# Substitutions in an antibody Fv against the putative regulatory protein E7454_04635

The antibody covered a patch of the putative regulatory protein E7454_04635, from Eubacteriales, built around two loops. One offered a phenylalanine and a glycine, and the other a tyrosine, a glycine, a histidine and a lysine. Strand residues, a small nonpolar loop and a polar helical stretch completed the surface.

Target sequence: MKLMNIGFGSMIAASRLLAIVTPDSAPIKRLVQEARDRGMLIDASYGHKTKTVLLMDTDHIILSAVAPETLSARWTEGQEGEE

Starting Fv: VH: QVQLQQSGPELVRPGASVKISCKASGYTFTYSEMNWVKQRPGQGLEWIGWIEPEDGDTKYNEKFKGKATLTVDKSSSTAFMQLSSLTSEDSAVYFCATLEDEPFKYWGQGTTVTVSS VL: DIVMTQAAFSNPVTLGTSASISCRSSKSLTDSFGNTLLYWYLQRPGQSPQLLIYRASNRHSGVPDRFSGSGSGTDFALRISRVEAEDVGVYYCGQFLEMPMTFGTGTKLELK

Co-folded model of the target and the binder:
Amino acid sequence: MKLMNIGFGSMIAASRLLAIVTPDSAPIKRLVQEARDRGMLIDASYGHKTKTVLLMDTDHIILSAVAPETLSARWTEGQEGEE
Amino acid sequence: QVQLQQSGPELVRPGASVKISCKASGYTFTYSEMNWVKQRPGQGLEWIGWIEPEDGDTKYNEKFKGKATLTVDKSSSTAFMQLSSLTSEDSAVYFCATLEDEPFKYWGQGTTVTVSS
Amino acid sequence: DIVMTQAAFSNPVTLGTSASISCRSSKSLTDSFGNTLLYWYLQRPGQSPQLLIYRASNRHSGVPDRFSGSGSGTDFALRISRVEAEDVGVYYCGQFLEMPMTFGTGTKLELK
């Protein structure tokens, strides 16, 4: 199992990540708010601009200040190493 | 390698404004937050604010709201800080510094601003 | 705001001996995930600050192993074994757990 740094030392299992999306669209903003209301939101941005919304296979939503391009590259590297 | 090259020293009068620059190279400019830090003798380092280069969004330390204005030019990979209504309290060295997944890995060389009465 | 406290000067040290620099925060810097958002920077004379230690105990790339960070909660230390002349400067601790990000006023390391 490969761990994926999502900023400030926070790590996720790459195999548990379903999607990398941005916080810009109304549907994603609703998803984030719904997760917050249900206690399923993890804010790992530490007061910096949220750049990426991570959808986990546990129905958790994680907010990260790391660029989606950077996290996508880390995700790809993690999957290549799992062969 | 990563470099943050700041504009040169500024000598300005009270009440004026100054705009200093921080040109980035060696990394993708829009992947890292740009931060500004003030240094005065005896007061150490004070965080001024950050700007997200991708969309220009900002956050300021409350102490610097109305004093500092952060902007970027993505085409030149350059961040700017404008200081307005200058007083002697604004005489300091100002640094730009990067943040992506750990704060302030790379710093500019500093820009000295001197406000003379 | 989280206040970071450092003494202005360390005791002067002899080359090749060890030094310790303390930092205290007004609030615990450990988040609910177990990350400690405490950072150490060195500013050598005439230079900009440079990152030494991230998240309390991790050396940044290129930092010699004679530098080590320790502590948790509110009390932190930076240790320098076998002090060299290039280690002279001002050491700042900074917290990045909460906005506004804040720093100590710096501790100057001097040689005897």

The structures and binding effects described here, however plausible, were computed rather than measured. Numbering is sequential along each chain. Antibody residues are marked heavy or light, and unmarked residues belong to the target. Each step was built on the current lead, initially the starting Fv, and compared with it.

1. With heavy D57Q + heavy L99Q, the modelled interface deteriorated sharply. In CDR-H2, heavy Q57 replaced a salt bridge to K49 with a hydrogen bond. In CDR-H3, heavy L99 had rested against F8 and H48, whereas glutamine only hydrogen-bonded to H48. Losing either the charge pair or the nonpolar cover could have been costly.

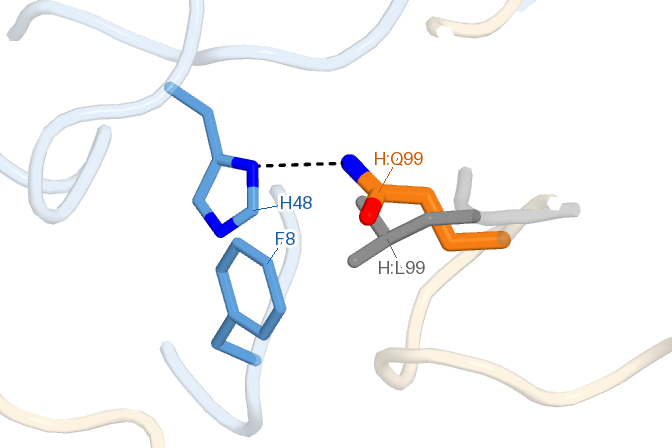
Heavy L99Q is shown with the old side chain in gray, the new one in orange, and target F8 and H48 in blue. In every panel, a dashed line is a polar contact in that particular model; the description keeps to bonds found in a majority of the models.

2. Light D31M was disfavored by the calculation. This CDR-L1 aspartate had both touched Y46 and hydrogen-bonded to it. Methionine kept the contact without the bond, and light F33 lost its hold on I42. A polar partner probably suited the target tyrosine better.

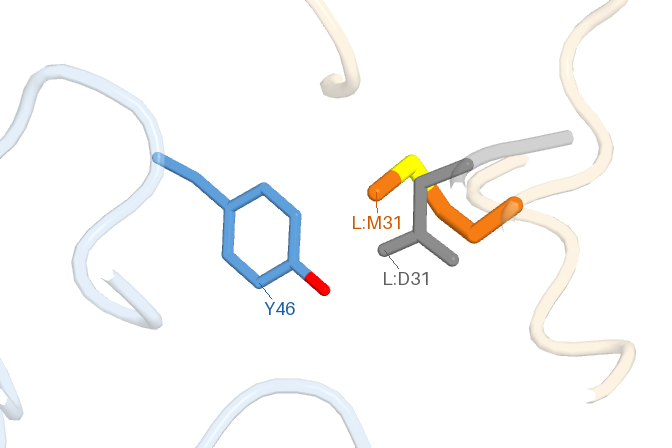
Light D31M is shown beside target Y46.

3. Light N35Y + light R55Q was predicted to be harmless but no real gain, so the current lead stayed. Light Y35 in CDR-L1 gave up hydrogen bonds to S10 and Y46, instead lying against S10 and bonding to the M11 backbone. Light R55 in CDR-L2 had touched F8 and G9, while glutamine kept the G9 contact and bonded to S10 and the F8 backbone. Gains and losses apparently balanced.

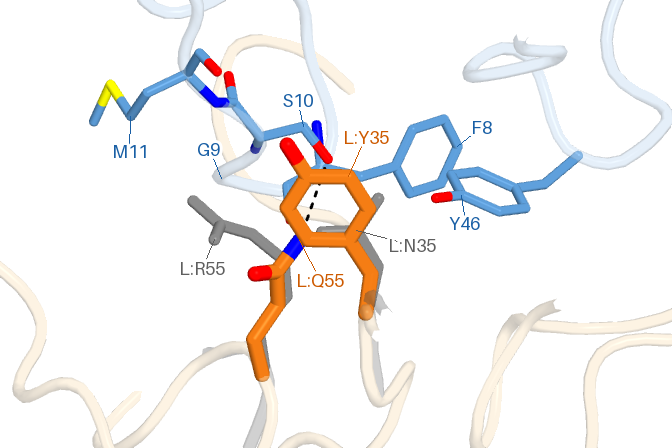
Light N35Y + light R55Q is shown near target F8, G9, S10, M11 and Y46, with the old binder laid onto the new pose.

4. The predicted effect of heavy E100L + light F33A was negative. In CDR-H3, leucine could not reproduce the glutamate's hydrogen bond to T70 and only grazed V66. In CDR-L1, alanine lost the phenylalanine's contact with I42. Either loss might have been responsible.

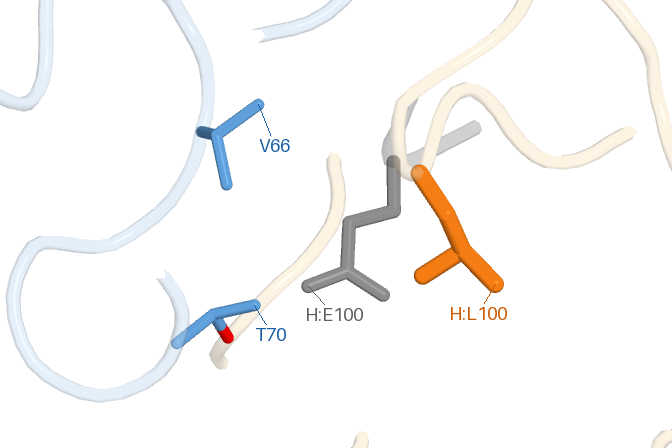
Heavy E100L is shown with target V66 and T70.

5. Heavy Y31D + light F33A was inferior by the score. Heavy Y31 in CDR-H1 had lain against A67 and E69. Aspartate kept the A67 contact and made a backbone hydrogen bond to K51, but put a negative charge near E69, where repulsion was likely. The light-chain contact with I42 vanished again.

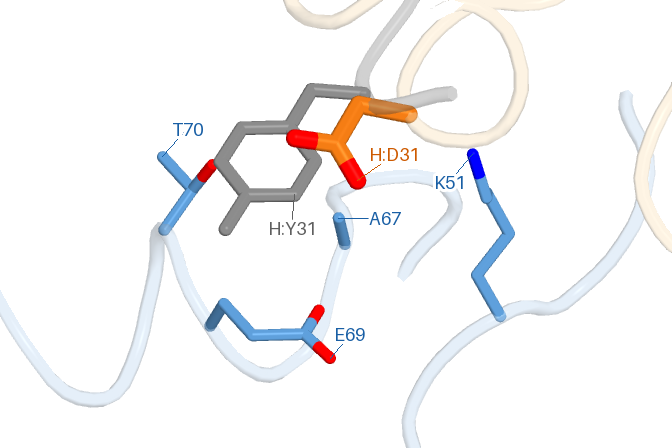
Heavy Y31D is shown among target K51, A67, E69 and T70.

6. Heavy Y31D + light L37Y was predicted to be harmful. In CDR-L1, light Y37 retained the leucine's contacts with F8 and Y46 and added hydrogen bonds to Y46 and the F8 backbone. Heavy D31, however, lost both A67 and E69, and heavy E100 lost its bond to T70. Extra hydrogen bonds did not ensure a better prediction.

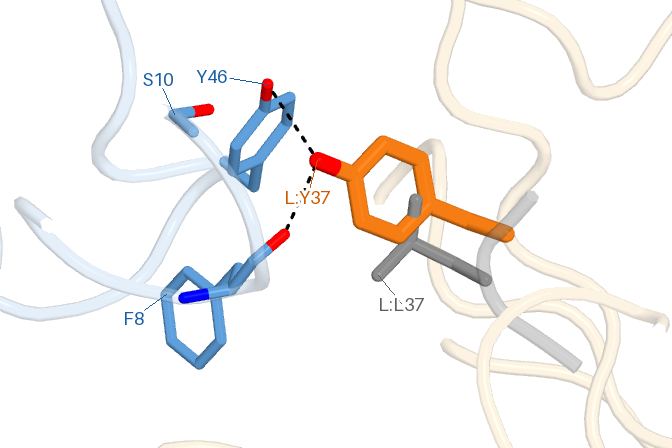
Light L37Y is shown with target F8, S10 and Y46.

7. Light N35Y alone was disfavored by the calculation. The ring lay against G9 and S10, but the asparagine's hydrogen bonds to S10 and Y46 were gone, and new contacts elsewhere did not compensate. Comparison with step 3 suggested that light R55Q had offset this cost.

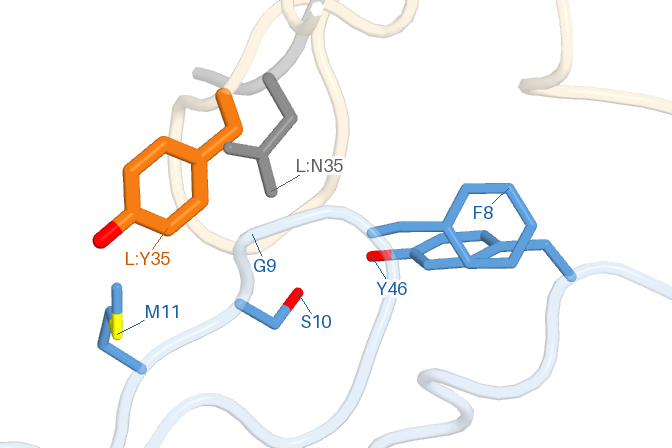
Light N35Y is shown near target F8, G9, S10, M11 and Y46.

8. With heavy E100Y, the modelled interface deteriorated. Tyrosine lost the hydrogen bond to T70 and merely brushed R74, so the larger side chain brought almost no contact in return.

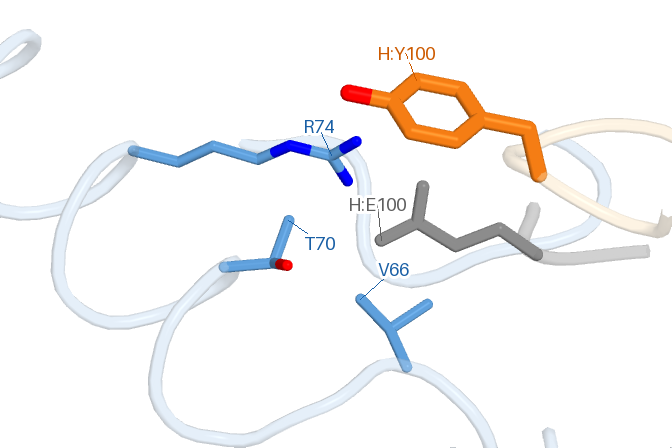
Heavy E100Y is shown with target V66, T70 and R74.

9. Heavy E100M had a negative predicted effect. Methionine dropped the T70 bond and found no lasting partner. Together with step 8, this suggested that the glutamate's hydrogen bond or charge was more useful here than bulk.

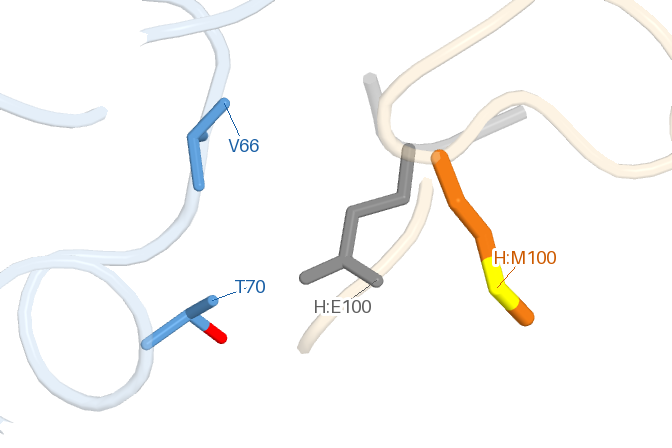
Heavy E100M is shown beside target V66 and T70.

10. Heavy W50L + light L37Y was strongly disfavored by the calculation. The broad CDR-H2 tryptophan had covered H48 and K49, while leucine scarcely reached H48. Nearby heavy-chain contacts with K49 and K51 also disappeared. Light Y37 touched F8 and bonded to its backbone but lost Y46. Removing the tryptophan was a plausible cause, though it was not tested alone.

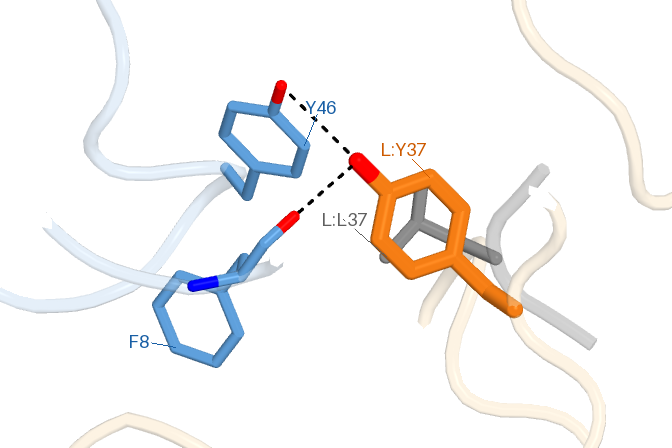
Light L37Y is shown with target F8 and Y46.

11. With heavy E33Q + heavy E102M, the modelled interface improved, and this design became the current lead. Heavy Q33 in CDR-H1 kept the hydrogen bond to H48, though not the packing. In CDR-H3, heavy E102 had only skimmed F8 and G9, whereas methionine settled against G9. Neighboring heavy D101 gained backbone hydrogen bonds to N5 and G9, while some contacts with K49 and K51 were lost. Shedding two charges that had no salt-bridge partner on the target may have made burial easier, but neither substitution could be credited separately.

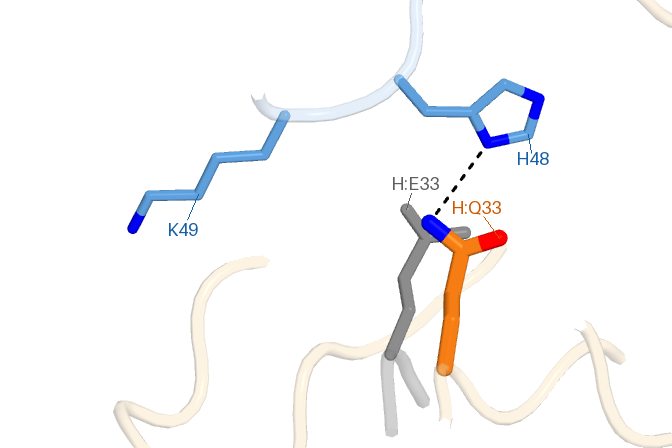
Heavy E33Q is shown beside target H48 and K49.

12. Heavy E100S + light L37Y was far inferior by the score. Serine lost the T70 bond and hardly met F8, and heavy D101 lost its new bonds to N5 and G9. Light Y37 kept contact with F8 and Y46 and bonded to S10 and Y46. All three designs carrying this tyrosine had been disfavored, but always with a second substitution that might have been to blame.

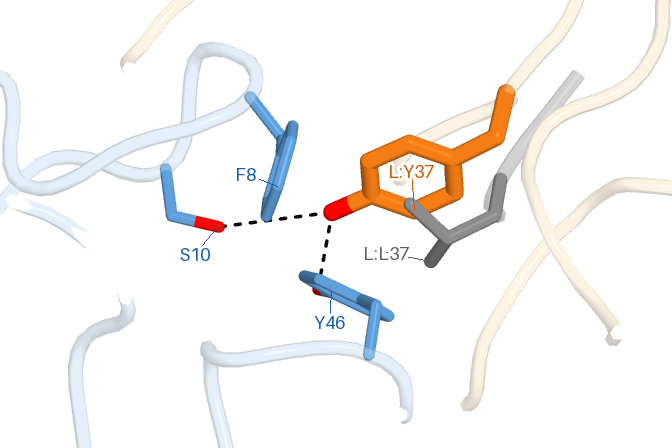
Light L37Y is shown among target F8, S10 and Y46.

13. Light F96M had an essentially neutral predicted effect and was not kept. In CDR-L3, methionine lay against F8 as phenylalanine had, while contacts elsewhere were both gained and lost. An aromatic ring seemed unnecessary at this position.

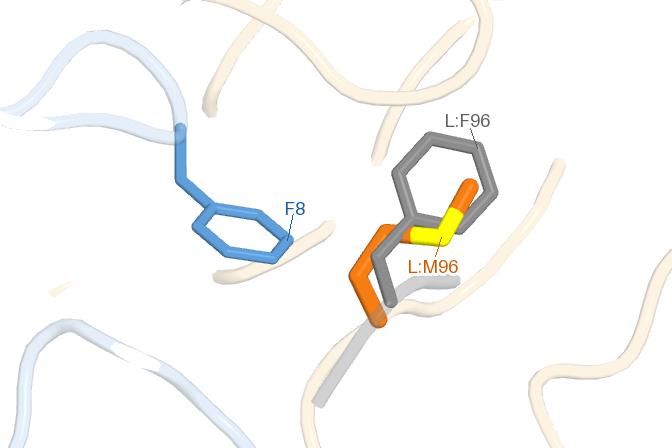
Light F96M is shown beside target F8.

14. Light Y54R + light L97N was predicted to be harmful. At framework position light 54, arginine exchanged the tyrosine's G9 contact for a salt bridge with E83, the target's last residue. In CDR-L3, asparagine lost most of the leucine's contact with Y46, and heavy D101 also let go of N5 and G9. A charge pair with a possibly mobile chain end may have been poor compensation.

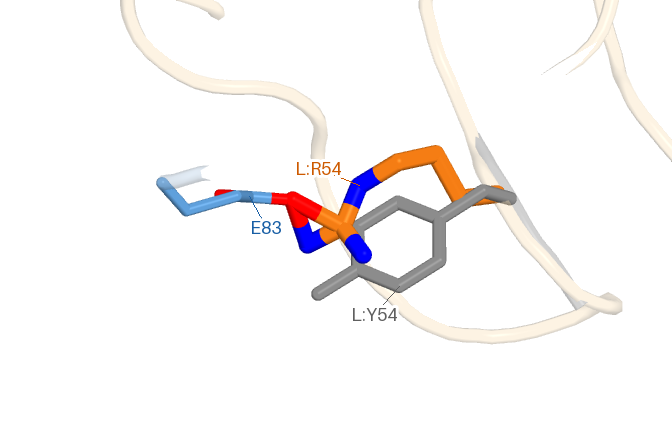
Light Y54R is shown with target E83, with the old binder laid onto the new pose.

15. Heavy L99F + light F96M was favored by the calculation, and both substitutions entered the current lead. Heavy F99 kept the leucine's contacts with F8 and H48 and also reached A65, while light M96 stayed against F8. Heavy Q33 moved its hydrogen bond from H48 to the K49 backbone. Because light F96M alone had been neutral, the larger ring at heavy 99 probably drove the gain, perhaps helped by the methionine. Heavy E100 lost its T70 bond here, so that bond was evidently not indispensable.

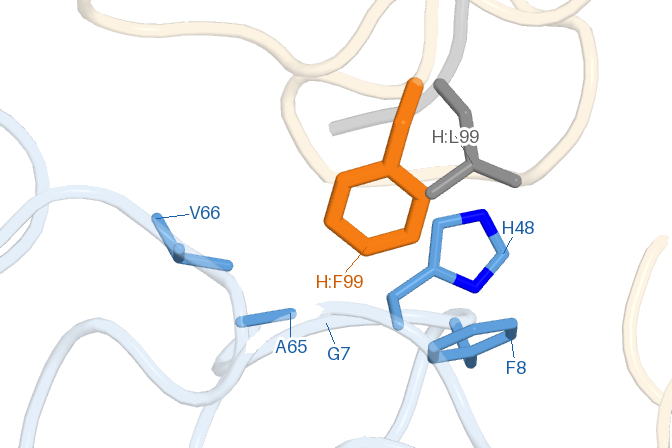
Heavy L99F is shown among target G7, F8, H48, A65 and V66.

16. Heavy S32G was predicted to be helpful and was carried forward. The CDR-H1 serine had made no stable target contact, and glycine only grazed K51, so direct contacts did not explain the result. Heavy Q33 gained a bond to the A65 backbone, and light M99 gained contact with H48. Glycine's backbone freedom may have let its neighbor settle more favorably.

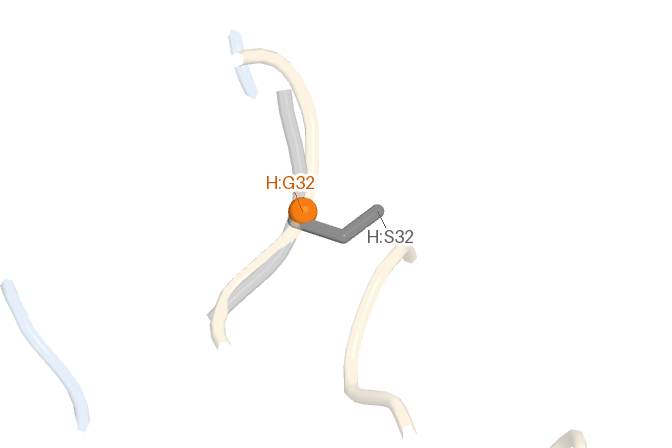
Heavy S32G is shown with no target residue close enough to be drawn.

17. Heavy Y31H + heavy D57T was about level by the score, leaving the current lead unchanged. Histidine lay against A67 and E69 as tyrosine had. Threonine stayed in touch with K49, with a hydrogen bond in place of the salt bridge. Keeping the same partners probably made the pair tolerable.

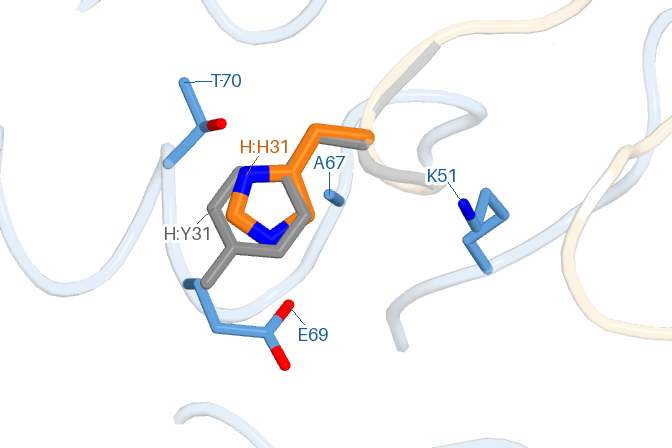
Heavy Y31H is shown with target K51, A67, E69 and T70.

18. The predicted effect of heavy D57Y was strongly negative. Tyrosine lost both the salt bridge and the packing with K49. Heavy Q33 also lost its packing against K49 and its bond to A65, and heavy N35 lost a bond to H48. Since threonine had been tolerated in step 17, poor fit of the bulky ring seemed a likelier cause than lost charge alone.

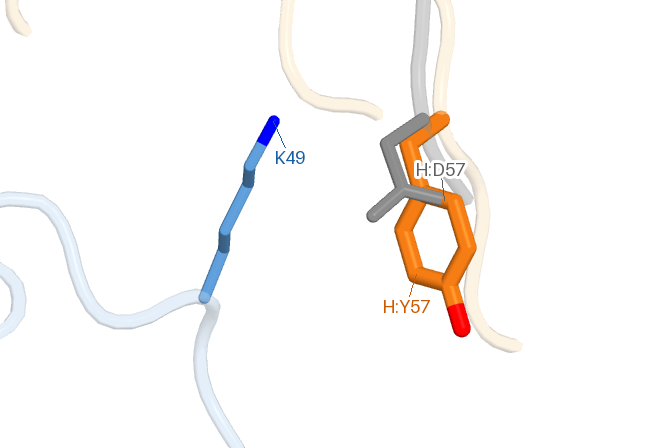
Heavy D57Y is shown beside target K49.

The best design overall came from step 16 and was far superior to the start by the score. It carried heavy S32G + heavy E33Q + heavy L99F + heavy E102M + light F96M, and its interface was predicted with confidence.

Final Fv: VH: QVQLQQSGPELVRPGASVKISCKASGYTFTYGQMNWVKQRPGQGLEWIGWIEPEDGDTKYNEKFKGKATLTVDKSSSTAFMQLSSLTSEDSAVYFCATFEDMPFKYWGQGTTVTVSS VL: DIVMTQAAFSNPVTLGTSASISCRSSKSLTDSFGNTLLYWYLQRPGQSPQLLIYRASNRHSGVPDRFSGSGSGTDFALRISRVEAEDVGVYYCGQMLEMPMTFGTGTKLELK

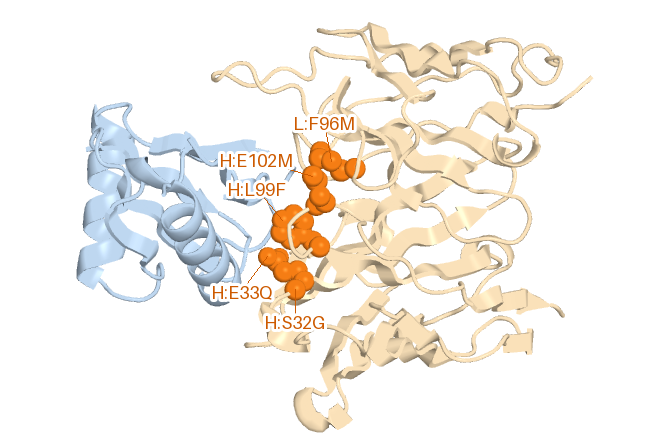
The whole final complex is shown with the target in pale blue, the binder in pale orange, and side chains that differ from the start as orange spheres.

The predictions favored a binder that surrounded F8, G9 and H48 with mostly nonpolar side chains. Heavy F99 spanned F8 and H48 and reached A65 and V66. Heavy M102, heavy P103, light L37, light Y39 and light M96 gathered around F8, while heavy W50, light M99 and light M101 met H48. Neutral amides at heavy 33 and heavy 35 supplied hydrogen bonds, and glycine was preferred to serine at heavy 32.

Around that center, the favored design paired acids with the target's bases: heavy E52 with K51, heavy D55 and heavy D57 with K49, and heavy D101 with R74. It also kept a ring at heavy 31 against A67 and E69, phenylalanine at light 33 against I42, small polar residues at light 31 and light 35, and glutamate at heavy 100, although the final contacts did not explain those last two positions.

Single substitutions argued against tyrosine at heavy 57 or, on its own, at light 35, against methionine at light 31, and against tyrosine or methionine at heavy 100. With less certainty, because they came in pairs, the predictions also disfavored a polar residue at heavy 99 or light 97, an acid facing E69, tyrosine at light 37, arginine at light 54, and smaller replacements for the rings at heavy 50 and light 33.